# Shaping a minibinder for pdtaR, one swap at a time

A methionine, with its long, flexible, sulfur-containing side chain, sits almost at the end of our target's chain. The target is the putative transcriptional regulatory protein pdtaR from a species of Methylibium, possibly just one domain of it. The methionine belongs to a largely helical site that mixes oily residues with arginines, and the binder facing it is a 63-residue protein with three helices.

Target sequence: MTAYVVAGLAPERIKPVLDVALARFQHEEALRRELADARTQLSDRKLIDRAKGLLMSRQQLSEDEAYARLRKTAMDRGLRVAEVAQRLIDVADMLG

Starting binder: SEEEKEEVFEEIIELLIKLMDSKDPKEKKEYVEKIIEIIEKYGISEDDEFESYKVVADIFANP

Every structure and outcome here comes from a computational model, so treat each as a plausible forecast that no experiment has checked. In each round, swaps are made in the best binder so far, the incumbent, and the result is compared with it.

## Round 1: P63Q

What happens when the binder's last residue changes from proline to glutamine?

Prediction: P63Q is expected to bind about as well as the starting design, which remains the incumbent. The proline only grazes target R69, and the glutamine only grazes target K72. This loop position seems too peripheral for the swap to matter.

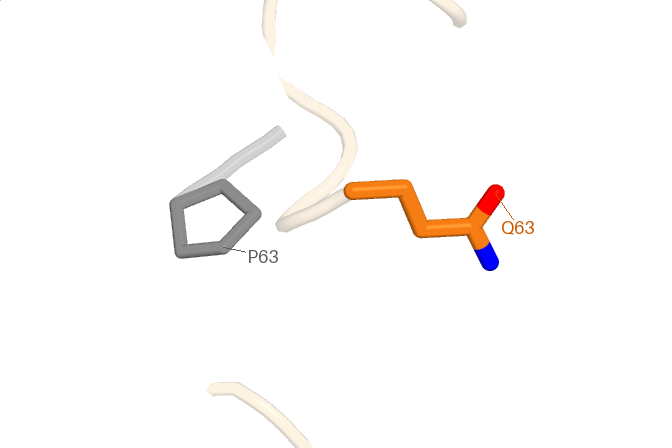
P63Q, with the old binder laid onto the new pose, in the close-up colours of gray for the old side chain, orange for the new and blue for target residues, though none is near enough to draw here. Dashes in these pictures mark polar contacts in a single prediction; the discussion ignores those that don't recur across predictions.

## Round 2: V55D

How does aspartate fare in place of valine in the binder's third helix?

Prediction: V55D is expected to be a much weaker binder and is discarded. The valine rests against target R77, V84 and R87, whereas the variant has no reliable modelled pose. Nearby arginines might seem to invite an acid, but the valine probably covers a nonpolar patch where burying a charge is costly.

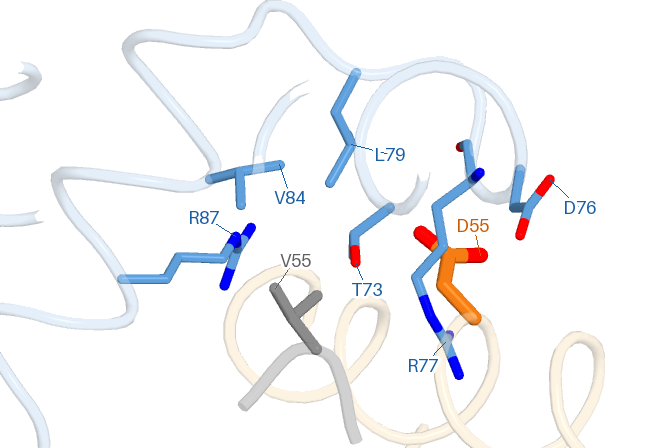
V55D laid onto the earlier design's pose, with target T73, D76, R77, L79, V84 and R87.

## Round 3: I17R

What does replacing an isoleucine in the binder's first helix with arginine do?

Prediction: A stronger binder is expected, and I17R becomes the incumbent. The isoleucine leans on target L95. Arginine keeps that contact and adds a hydrogen bond to the L95 backbone, while binder L16 also comes against L95. Arginine's hydrocarbon stem and charged tip may suit this spot, where an oily side chain lies beside the end of the target's chain.

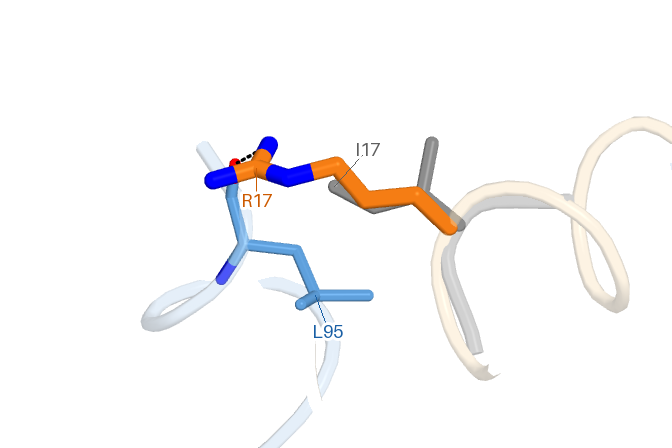
I17R beside target L95.

## Round 4: R17Y

What if the same binder position carries tyrosine?

Prediction: R17Y is expected to be a weaker binder, so arginine stays. Both residues touch target L95 and hydrogen-bond to its backbone, so the contacts do not explain the difference. The hydrogen bond alone is apparently not enough; arginine's charge or flexibility may matter too.

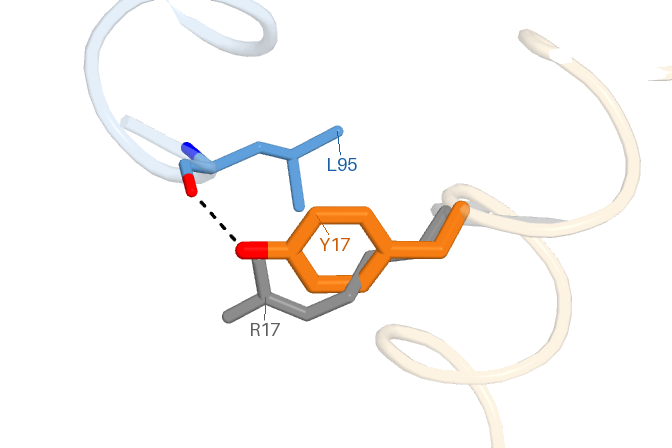
R17Y next to target L95.

## Round 5: F60Y

What follows from adding a hydroxyl to the phenylalanine in the binder's third helix?

Prediction: The model expects a weaker binder from F60Y, and the incumbent stands. Either ring nestles against target L55, Q59 and L88. The variant shows a backbone hydrogen bond to target R69, but binder L16 loses touch with target L95. The hydroxyl may be awkward to house near the leucines, although the contacts give no clear cause.

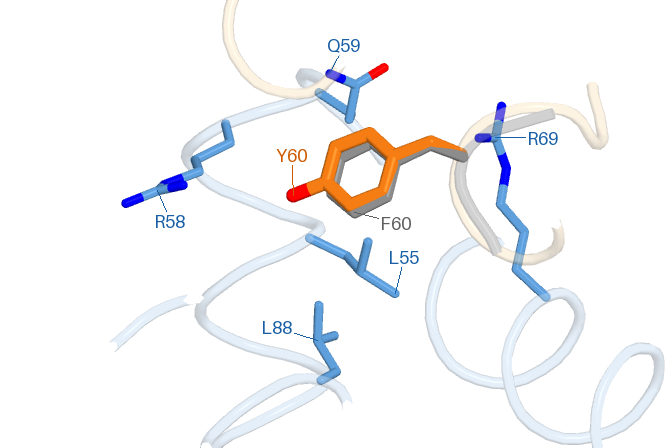
F60Y among target L55, R58, Q59, R69 and L88.

## Round 6: K23L

How does leucine compare with lysine in the loop after the binder's first helix?

Prediction: K23L is expected to be a stronger binder and takes over as incumbent. Lysine touches target Q60, while leucine lies against both Q59 and Q60. Glutamines have nonpolar stems that a leucine can cover, and shedding a positive charge near target R58 may also help.

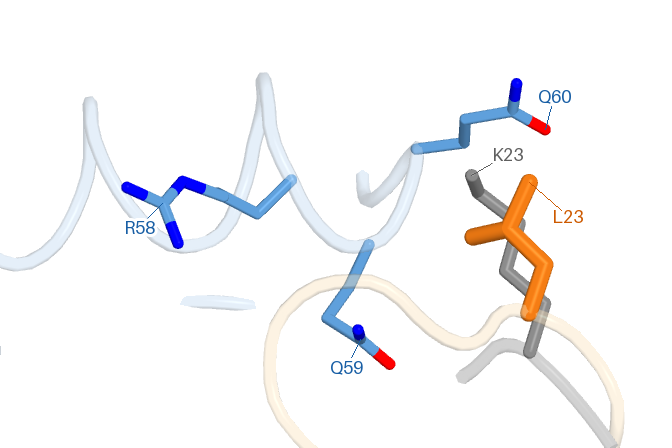
K23L with target R58, Q59 and Q60.

## Round 7: I13V

What is the effect of trimming an isoleucine in the binder's first helix to valine?

Prediction: Expected binding is essentially unchanged, and I13V is not kept. Isoleucine reaches target M94 and L95, but the shorter valine reaches only L95. The contact with M94 from this position appears to be dispensable.

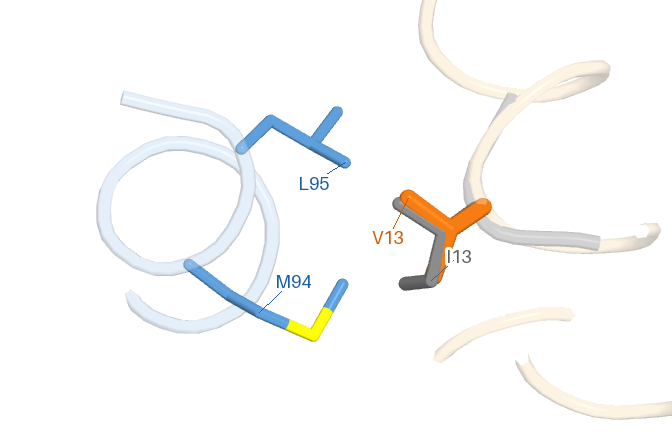
I13V facing target M94 and L95.

## Round 8: I13Q

And what does glutamine do at that position?

Prediction: With I13Q, the design is expected to be a stronger binder, and it is the new incumbent. Glutamine meets target M94 and L95 just as isoleucine does, and binder N62 loses its contact with target K72. These contacts do not account for the gain. Possibly a polar tip is comfortable at this edge of the site.

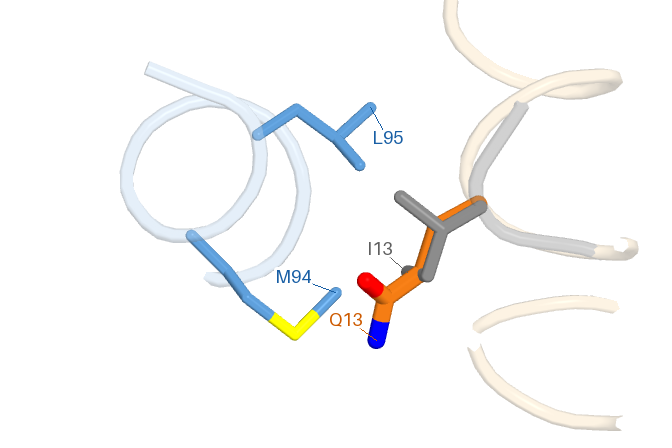
I13Q alongside target M94 and L95.

## Round 9: E51L and I59L

What happens when a glutamate and an isoleucine in the binder's third helix both become leucine?

Prediction: The double variant is expected to be a stronger binder, and both swaps are carried forward. Binder position 51 trades a salt bridge with target R77 for contact with target R87. At binder position 59, leucine keeps isoleucine's contacts with target L55, T73, V84 and L88 and its backbone hydrogen bond to R69, and now also presses against R69 and L70.

Elsewhere, binder D48 gains a backbone hydrogen bond to target R87, and binder K54 settles against target R77 despite their like charges. Binder Y53 loses target V91, and binder N62 loses its backbone hydrogen bond to target R69. Closer nonpolar packing could explain the gain, but neither swap can be credited alone.

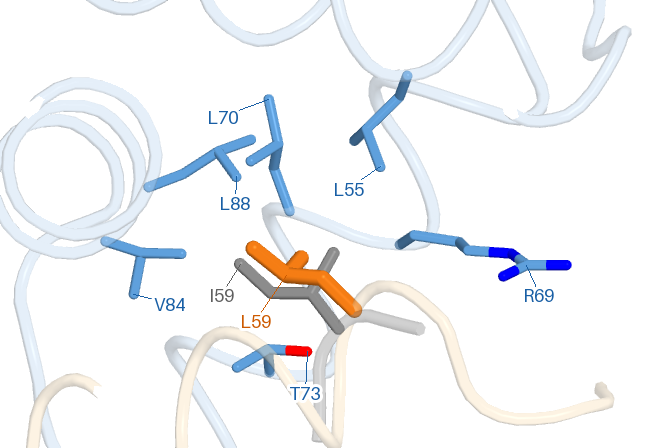
I59L surrounded by target L55, R69, L70, T73, V84 and L88.

## Round 10: L59Y

How does tyrosine fare at binder position 59?

Prediction: A far weaker binder is expected, so L59Y is dropped. Leucine fills a pocket lined by target L55, R69, L70, T73, V84 and L88; with tyrosine, the model finds no convincing arrangement of the complex. A pocket that accepts isoleucine and leucine probably lacks room for a rigid ring with a polar tip.

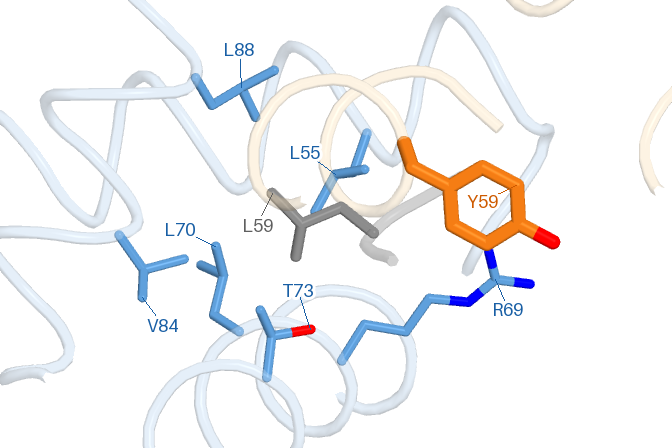
L59Y laid onto the earlier design's pose, amid target L55, R69, L70, T73, V84 and L88.

## Round 11: D21K

What does reversing a charge at the end of the binder's first helix do?

Prediction: D21K is expected to be neither a stronger nor a weaker binder, and the incumbent holds. Aspartate forms a salt bridge with target R58, while lysine makes no lasting contact with the target. The bridge seems to add little, as is common for ion pairs exposed to water.

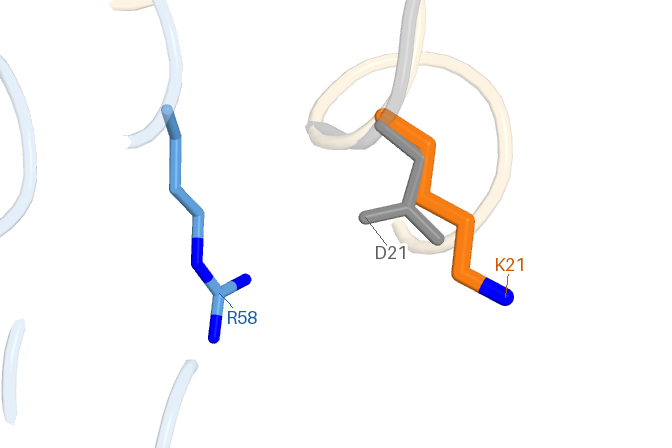
D21K near target R58.

## Round 12: R17Y

How does tyrosine at binder position 17 compare with arginine in the present incumbent?

Prediction: Once again R17Y is expected to be a weaker binder, and arginine is retained. Tyrosine still touches target L95, this time without the backbone hydrogen bond. Since it also falls short with that bond in round 4, the preference probably reflects something else about arginine.

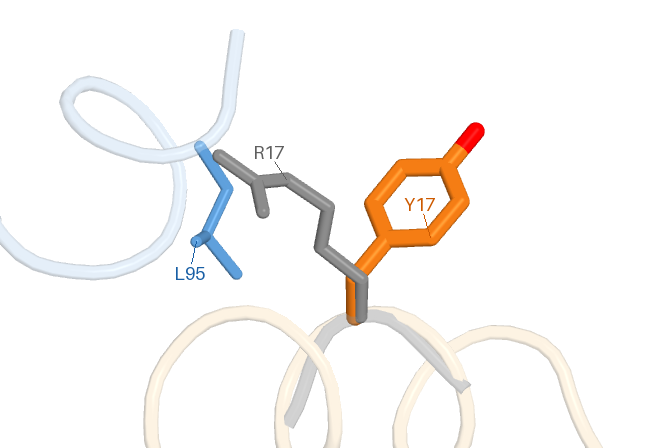
R17Y in the later design, beside target L95.

## Round 13: V55W

What if binder position 55 carries tryptophan?

Prediction: V55W is expected to be a much weaker binder and is set aside. Valine now touches target V84 and R87, and tryptophan extends to T73 and R77 as well. Binder L16, Y53 and F60 also gain contacts. However, binder D48 loses its salt bridge and backbone hydrogen bond to target R87, and binder Q13 loses target M94.

The bulky ring may push the helix out of its seat. Together with round 2, this suggests a position suited to something both small and nonpolar.

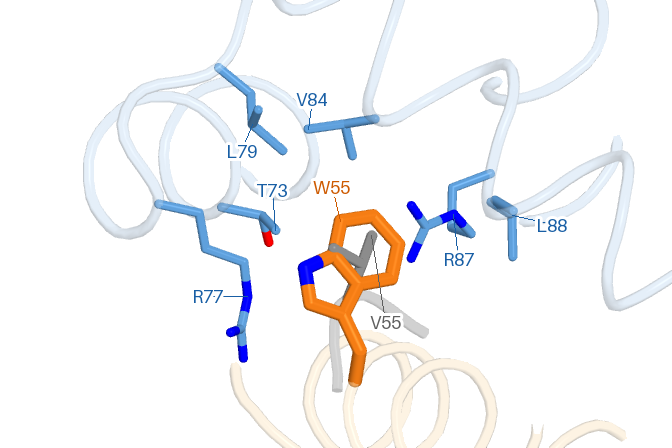
V55W with target T73, R77, L79, V84, R87 and L88.

## Round 14: Y53T

What comes of exchanging the tyrosine in the binder's third helix for threonine?

Prediction: The model expects a far weaker binder, so Y53 stays. Tyrosine lies against target M94, and the threonine variant yields no trustworthy pose. Aromatic rings pair well with methionine, and threonine may be too short to substitute. It also favors helices less, so the binder's own fold could suffer.

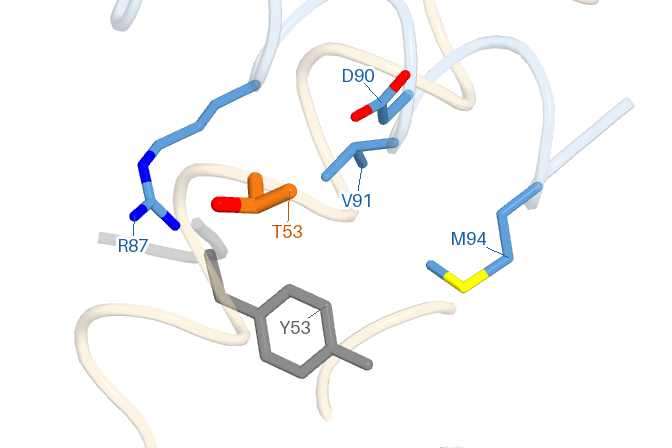
Y53T laid onto the earlier design's pose, with target R87, D90, V91 and M94.

## Round 15: Q13L and D21N

What is the joint effect of leucine and asparagine at these positions in the binder's first helix?

Prediction: The pair is expected to bind about as well as the incumbent, and neither swap is kept. Leucine retains glutamine's contact with target L95 but loses M94. Asparagine replaces the salt bridge to target R58 with a hydrogen bond. Binder Y53 shifts from target M94 to V91, and binder M20 loses target A92. Each swap may matter little, or their effects may cancel.

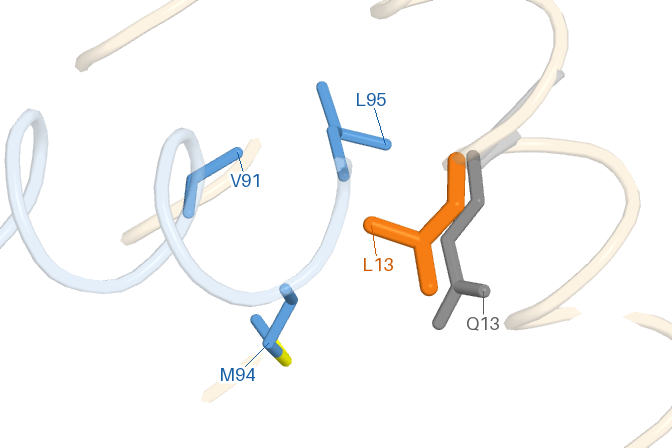
Q13L with target V91, M94 and L95.

## Round 16: L51K

How does lysine compare with leucine at binder position 51?

Prediction: L51K is expected to be a weaker binder, leaving the incumbent in place. Leucine rests on target R87. Lysine touches both L79 and R87, but brings its positive charge close to the arginine's. Binder Y53 gains target V91, while binder D58 loses target T73. Repulsion from R87 is a plausible reason for the decline.

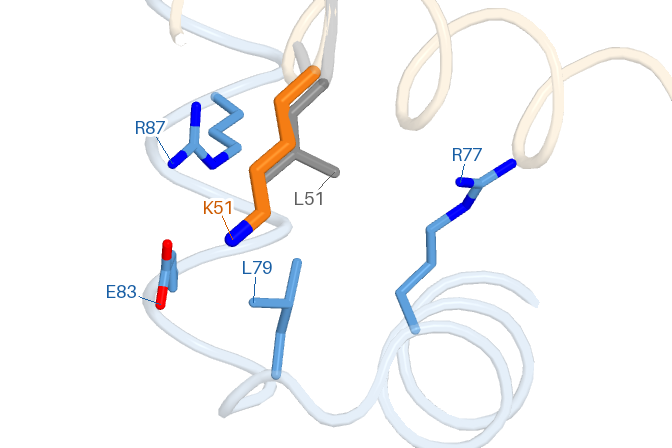
L51K among target R77, L79, E83 and R87.

## The final design

The best design overall is the incumbent from round 9, carrying I13Q, I17R, K23L, E51L and I59L. It is expected to be a far stronger binder than the starting design, and the model is confident about its interface.

Final binder: SEEEKEEVFEEIQELLRKLMDSLDPKEKKEYVEKIIEIIEKYGISEDDEFLSYKVVADLFANP

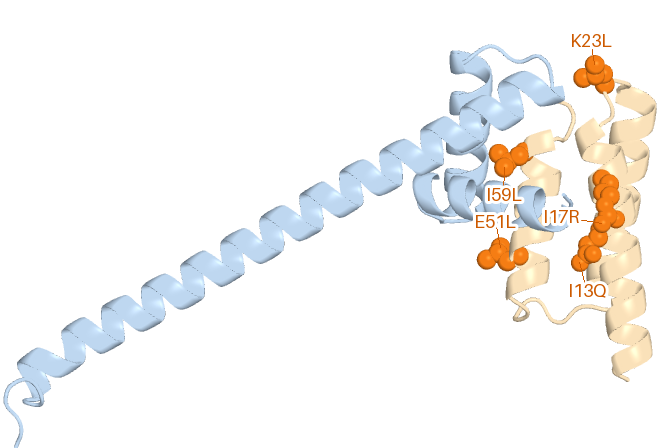
The whole final complex, with the target in pale blue, the binder in pale orange and the side chains that differ from the start as orange spheres.

## What this target wants

The predictions favor a nonpolar core supplied by the binder's third helix. That means a leucine-sized aliphatic residue at 59 in the pocket between target L55, L70, V84 and L88, a small valine at 55 against target V84 and R87, and a tyrosine at 53 beside target M94. Phenylalanine is preferred to tyrosine at binder position 60. Binder V56, D48 and D58 also contact the target, but their importance is untested.

Around that core, the model favors arginine at binder position 17 and glutamine at 13, both by target L95, and leucine at 23 over target Q59 and Q60. Leucine is preferred to lysine at binder position 51, next to target R87. Binder positions 21 and 63 appear tolerant.

The swaps predicted to cost most are aspartate or tryptophan at binder position 55, tyrosine at 59 and threonine at 53. Tyrosine at 17 or 60 and lysine at 51 carry smaller expected penalties. Across this site, the predictions favor side chains that fit their surroundings over those that simply touch more of the target.